Side-chain replacements in a nanobody against Leptospira nucleoid-associated protein CH364_08285

The target, CH364_08285: MFGGAGGNKFDMLKQMKKMRSQVKTMEKELAGLNFVGISKNKLLSVTLDGKFQMKSIQIEDELLDKKDKNLLEKSIQEAYTKALQDAQAGAAKQMQAMGGFPGLGM

The starting nanobody (VHH): QVQLVESGGGLVQAGGSLRLSCAASGSISGFNIMGWYRQAPGKERELVAAIIFARLIVYADSVKGRFTISRDNAKNTVYLQMNSLKPEDTAVYYCNFMDLDTSDYDDDLSAYWGKGTPVTVSS

A model of the two together, with the target as the first chain:
Amino acid sequence: MFGGAGGNKFDMLKQMKKMRSQVKTMEKELAGLNFVGISKNKLLSVTLDGKFQMKSIQIEDELLDKKDKNLLEKSIQEAYTKALQDAQAGAAKQMQAMGGFPGLGM
Amino acid sequence: QVQLVESGGGLVQAGGSLRLSCAASGSISGFNIMGWYRQAPGKERELVAAIIFARLIVYADSVKGRFTISRDNAKNTVYLQMNSLKPEDTAVYYCNFMDLDTSDYDDDLSAYWGKGTPVTVSS
């Protein structure tokens, strides 16, 4: 009958170790996946990997021919934002498939 | 190697808002988890929200939709915007940094804690 003698420290440390392990597993399972975002004008795409790192940018010659710096910058931001949203959704789905953290949601 | 300083706690009425800040200093890699934990009197410390790789965000179910975690990488600062506060949110809030780059994880060597900032929500 010595229940409750364990400290917060043991339970929290187990939770932190589980989170670290799940994050490392998520990274491994997302490795090799690509998340492609395309600008609204469809003239620029960005590819992110499962660690949210940019792997490539593809720019159609039509966009460069416009010689419009603001449009190019906007296209980059749009494509990156879409790719990032998809990568985050993929990571969230993977975390949920592993059962998530107890009491946590994404 | 990493020092964390929380601020922004205080007393607020139910339904109100607070914004917590955690400034990190020292050697900070990009492969980390930063987050907020809280501990109410007589209860275990629990995870509230975390940012993984500065991109992926996780919330406790009890705060989802009310709290927003964000990070300013230029200032190495993590924020917790707390809206629609309830008396059950009363706790000491702790900032945490966990380095994921180390291969030899030890819970005392790879995780850092702030001193905590108290939050009291009155009805």

The site is mostly helical. One stretch of the target, Met12 to Glu27, mixes hydrophobic residues such as Met16, Met19 and Val23 with the basic Lys17, Arg20 and Lys24. Helical residues between Tyr80 and Met95 also contribute, as do loops at Lys51 and Phe52 and from Phe101 to Met106.

All structures and effects on binding here are a prediction model's estimates, presumably sensible but never measured. Numbering runs sequentially along each chain and follows no antibody scheme. Each round modifies the template, meaning the best design so far. The starting nanobody has no reliable placement on the target, so its residues have no assignable contacts.

Round 1 makes the replacement S103D in the binder's CDR3. Predicted affinity is about the same, and the template stays. Asp103 forms a salt bridge with target Lys24, a sensible pairing of charges that apparently adds little alone.

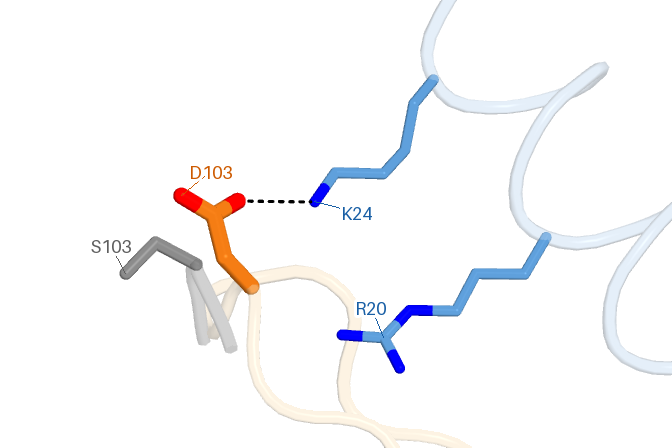
S103D beside target Arg20 and Lys24, with the old side chain gray, the new one orange and target residues blue. Dashes in these pictures mark polar contacts in a single prediction; some don't hold up in repeat predictions, and the text doesn't count them.

Round 2 tries M98L, also in CDR3. Predicted affinity falls, and Met98 is kept. The variant has no dependable pose to show why the branched leucine does worse.

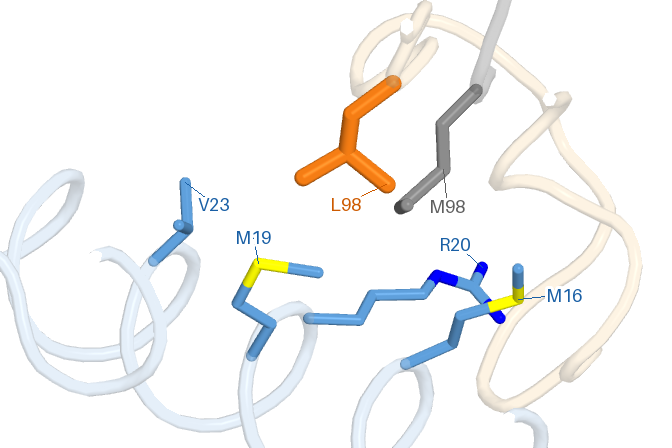
M98L with target Met16, Met19, Arg20 and Val23.

Round 3 combines I52V+L100Y+D107E, shortening a CDR2 side chain and enlarging two in CDR3. The set is inferior by the score and is dropped. Its placement is uncertain, and no single replacement can be blamed.

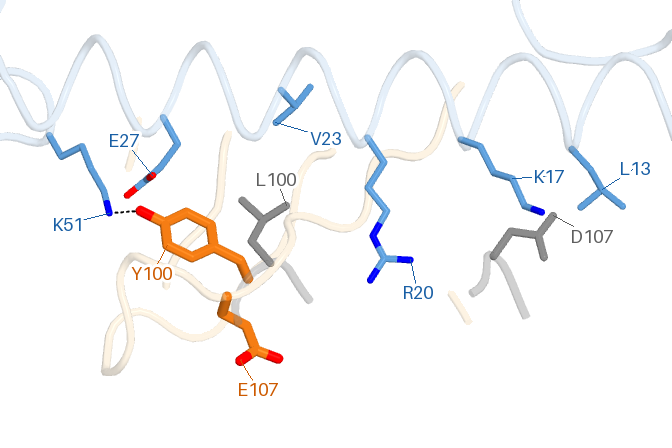
L100Y+D107E with target Leu13, Lys17, Arg20, Val23, Glu27 and Lys51.

Round 4 puts three aromatic rings into CDR3 with D99F+L100Y+D107Y. This is predicted to diminish binding and is discarded. No clear pose emerges. L100Y is shared with the previous round, which makes it a suspect without isolating it.

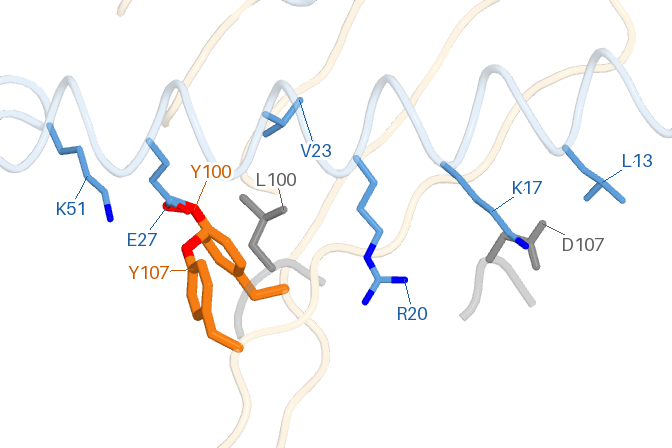
L100Y+D107Y with target Leu13, Lys17, Arg20, Val23, Glu27 and Lys51.

Round 5 introduces I52P in CDR2. Predicted affinity is essentially unchanged, so Ile52 remains. Proline restricts the backbone, but the nanobody still finds no settled position.

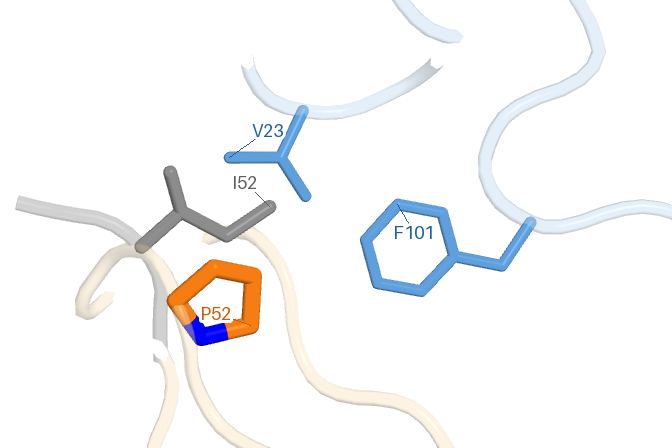
I52P near target Val23 and Phe101.

Round 6 tests N96S at the base of CDR3. Predicted affinity is lower, and the template is retained. Serine is smaller and still polar, but there are no trustworthy contacts to explain the loss.

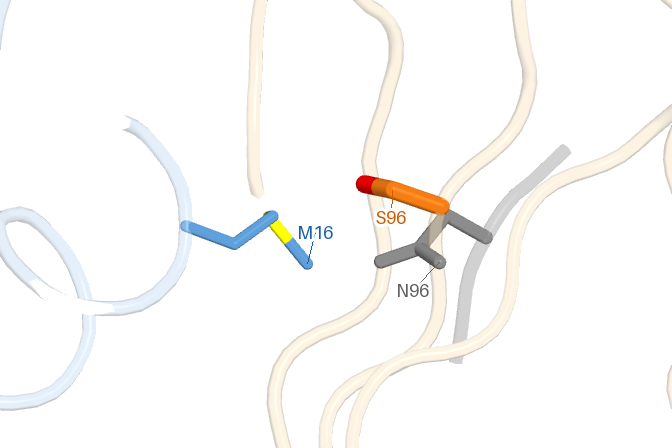
N96S near target Met16.

Round 7 removes a CDR2 ring with F53G. The variant is inferior by the score and is set aside. Lost hydrophobic surface or a looser loop could be responsible, though the pose is too uncertain to tell.

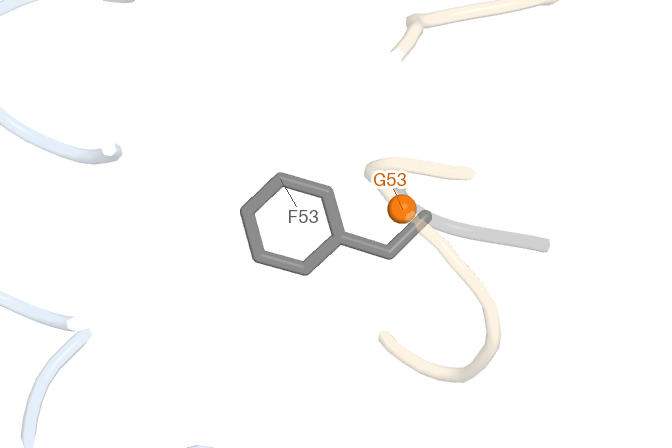
F53G, with the old binder laid onto the new pose and no target residue close enough to draw.

Round 8 applies A54M+S103D+S110P across CDR2 and CDR3 of the starting design. Predicted affinity rises, and this becomes the template, now with a defined pose. Met54 rests against target Met26 and Phe52, Pro110 lies against target Arg20, and Asp103 has no consistent partner. Methionine plausibly reaches a hydrophobic patch and proline may stiffen CDR3, but their contributions cannot be separated.

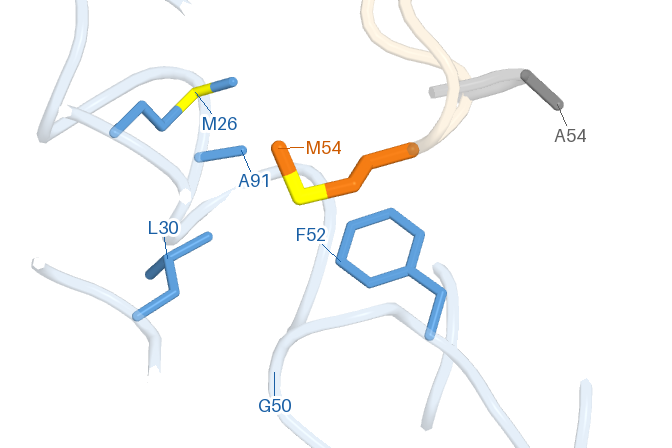
A54M with target Met26, Leu30, Phe52 and Ala91, the old binder laid onto the new pose.

Round 9 tries M54A+I57T+D106I. In the template, Met54 touches target Met26 and Phe52, Ile57 grazes target Gly105 and Met106, and Asp106 has no stable contact. Predicted affinity holds about level, and the template stays. Ala54 loses the methionine's contacts, while Thr57 and Ile106 behave like their predecessors. Binder Leu56 leaves target Ala92, but binder Phe53 meets target Phe52 and binder Asp104 forms a salt bridge with target Lys24. These gains may offset the losses.

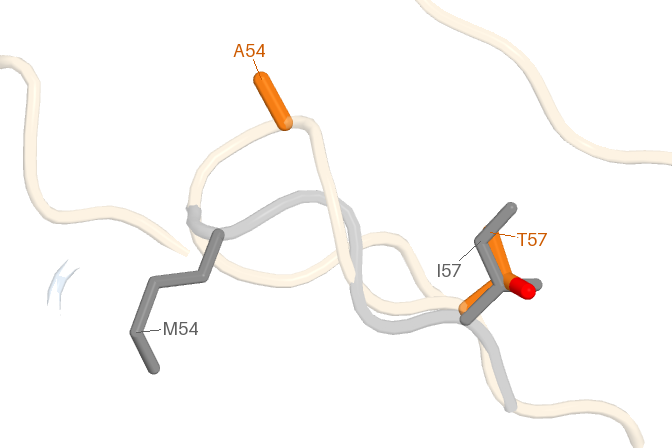
M54A+I57T, with the old binder laid onto the new pose and no target residue within drawing range.

Round 10 makes N96Y, where the asparagine only brushes target Met16. The replacement is predicted to boost binding and is carried forward. Tyr96 packs against target Met16 and Met19, probably because a broad ring suits flexible methionines that asparagine or serine would struggle to cover. Binder Leu47 also gains target Met12 and Met16, and binder Val58 gains Met95. Meanwhile binder Thr102 loses its hydrogen bond to target Arg20, and binder Leu109 leaves Met16 and Lys17.

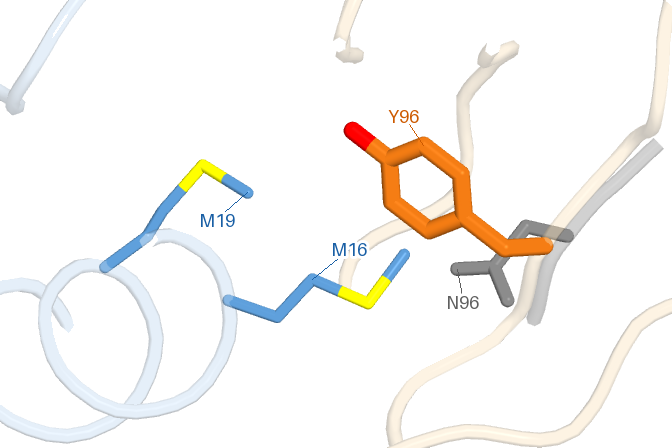
N96Y with target Met16 and Met19.

Round 11 tests L100D on a leucine that sits against target Arg20 and Val23. Predicted affinity falls sharply, and Leu100 is kept. The variant has no reliable pose. An acid near arginine may look attractive, but this position probably needs nonpolar contact with the valine and the arginine's carbon chain.

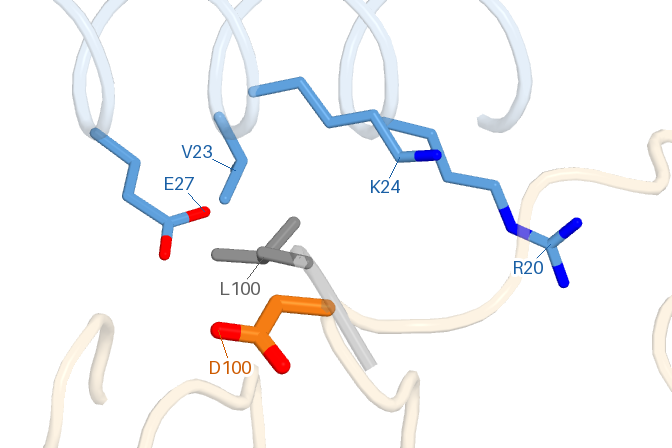
L100D with target Arg20, Val23, Lys24 and Glu27.

Round 12 makes the opposite exchange, D103L, at an aspartate in light contact with target Arg20 and Lys24. Predicted affinity is much lower, so Asp103 stays. The placement again becomes uncertain. Since serine and aspartate were equivalent earlier, this basic edge may favor a polar neighbor without strictly requiring a charge.

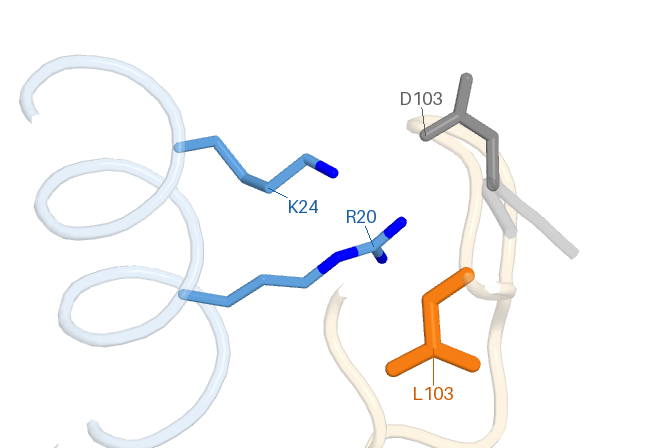
D103L with target Arg20 and Lys24.

Round 13 combines Y96N+M98R+D103S. Tyr96 covers target Met16 and Met19, Met98 touches target Met16 and Arg20, and Asp103 skims target Arg20 and Lys24. The combination is far inferior by the score and is dropped. No dependable pose remains. Undoing the tyrosine likely costs something, and arginine may be unwelcome beside target Arg20, but the effects are confounded.

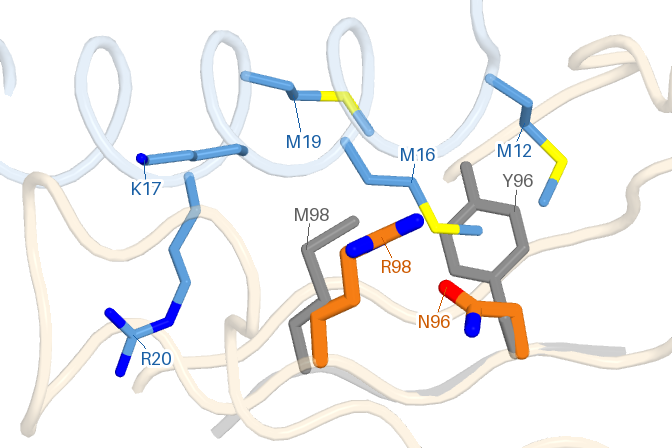
Y96N+M98R with target Met12, Met16, Lys17, Met19 and Arg20, the variant laid onto the earlier pose.

Round 14 tries I33T+Y96H+Y105F. Ile33 in CDR1 contacts target Met19 and Val23, Tyr96 contacts target Met16 and Met19, and Tyr105 just reaches target Arg20. The set is predicted to diminish binding greatly and is not kept. Its pose is unresolved. Threonine and histidine both bring smaller, more polar groups to a hydrophobic helix face, a plausible but unisolated cause.

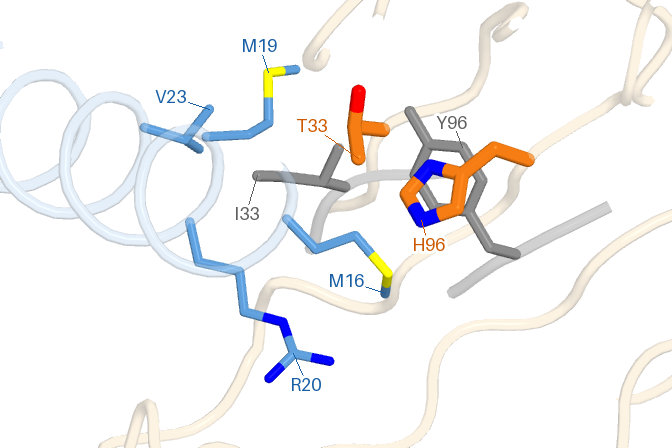
I33T+Y96H with target Met16, Met19, Arg20 and Val23.

Round 15 applies R55A+Y59F+M98V. Arg55 lies along target Phe52, Leu84 and Gln88 and hydrogen-bonds to Tyr80. Binder Tyr59 shares a backbone hydrogen bond with target Gly105, and Met98 touches target Met16 and Arg20. Predicted affinity is higher, and all three enter the template. Ala55 retains only Phe52, Phe59 keeps the backbone bond, and Val98 retains Arg20.

Nearby, binder Phe53 gains target Lys51, and binder Met54 settles on target Phe52 with a new backbone hydrogen bond to Gln88. Binder Ile33, Phe53 and Val58 lose target Val23, Glu27 and Met95, respectively. Removing the bulky arginine may let CDR2 seat better, though no replacement earns the credit alone.

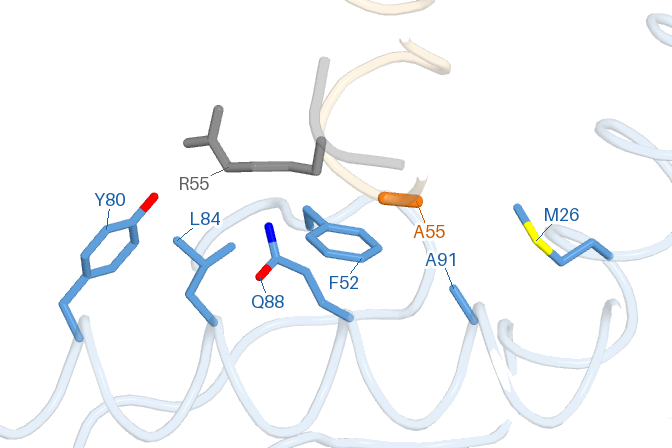
R55A with target Met26, Phe52, Tyr80, Leu84, Gln88 and Ala91.

Round 16 restores a hydroxyl with F59Y, at the residue whose backbone pairs with target Gly105. Predicted affinity falls, and Phe59 stays. The backbone bond survives, so the local contact does not explain the result. Binder Ile33 loses target Met19, and binder Leu47 loses Met12 and Gln15. Binder Asp101 gains a salt bridge to target Lys51, and binder Leu109 and Trp113 gain Arg20 and Met16, respectively, suggesting a shift that costs more than it returns.

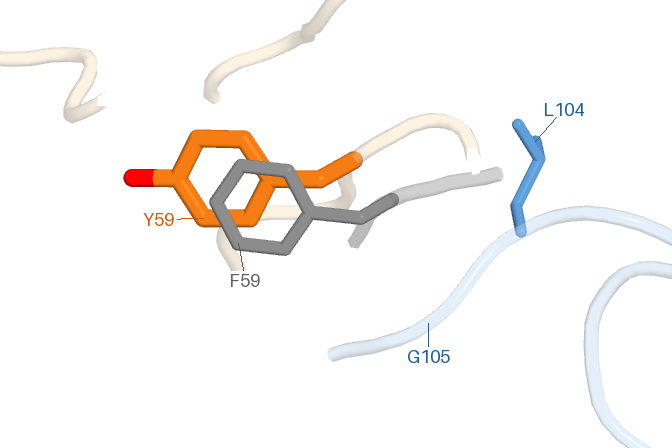
F59Y with target Leu104 and Gly105.

Round 17 tests M54L+A55D+A111L. Met54 and Ala55 both touch target Phe52, Met54 has its backbone bond to target Gln88, and Ala111 grazes target Met16. The variant is far inferior by the score, and the template stands. Leu54 keeps the methionine's contacts and adds target Ala87, and Leu111 packs against Met16, but Asp55 leaves Phe52 and scarcely reaches Gln88. Binder Phe53 loses target Lys51 and binder Leu56 loses Phe101 and Met106, although binder Ile33 and Val58 regain Val23 and Met95. A charge beside the hydrophobic patch is the likeliest cause, though it is not tested alone.

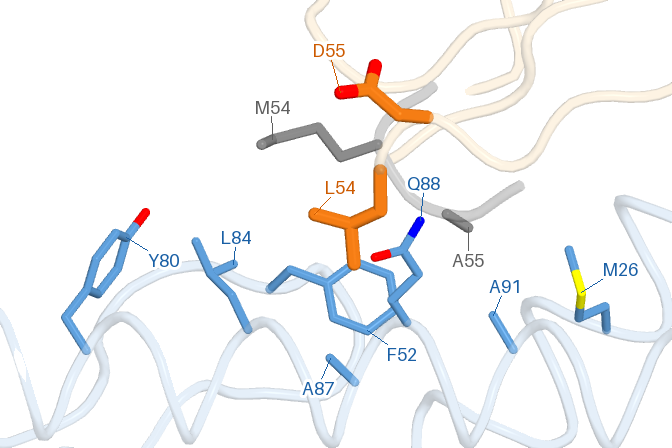
M54L+A55D with target Met26, Phe52, Tyr80, Leu84, Ala87, Gln88 and Ala91.

The best design is the round 15 template, A54M+R55A+Y59F+N96Y+M98V+S103D+S110P relative to the start. Its predicted affinity is far higher than the starting nanobody's, and its interface is modelled with moderate confidence.

Its sequence: QVQLVESGGGLVQAGGSLRLSCAASGSISGFNIMGWYRQAPGKERELVAAIIFMALIVFADSVKGRFTISRDNAKNTVYLQMNSLKPEDTAVYYCYFVDLDTDDYDDDLPAYWGKGTPVTVSS

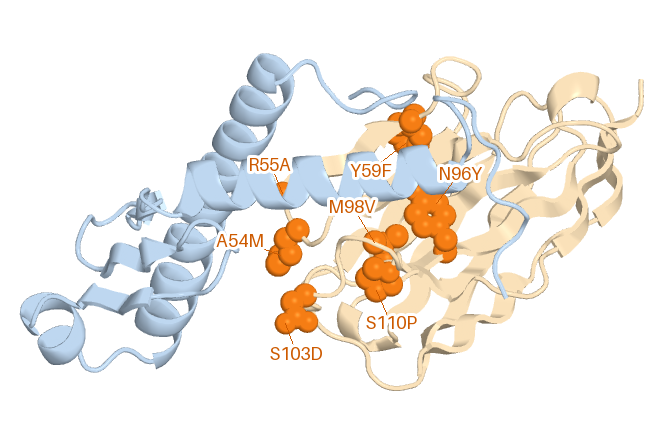
The final complex, with the target pale blue, the binder pale orange and side chains that differ from the start as orange spheres.

The predictions favor a binder that covers this target's methionine-rich surfaces with hydrophobic side chains. The clearest evidence is for binder Tyr96 against target Met16 and Met19, and binder Leu100 against target Arg20 and Val23. Binder Ile33 and framework Tyr37, Leu47 and Trp113 extend that cover. In CDR2, Phe53, Met54 and a small Ala55 gather around target Phe52, while binder Leu56 and Val58 meet the target's C-terminal loop. Binder position 59 bonds to that loop through its backbone and does better as phenylalanine than tyrosine.

At the target's basic edge, the predictions favor polar binder residues, with Thr102 hydrogen-bonding to Arg20 and Lys24 and Asp103 alongside. They disfavor aspartate at binder position 100, leucine at 103, glycine at 53 and small polar residues at 96. On the weaker evidence of combined replacements, they also argue against aspartate at 55, arginine at 98, threonine at 33 and tyrosine at 100.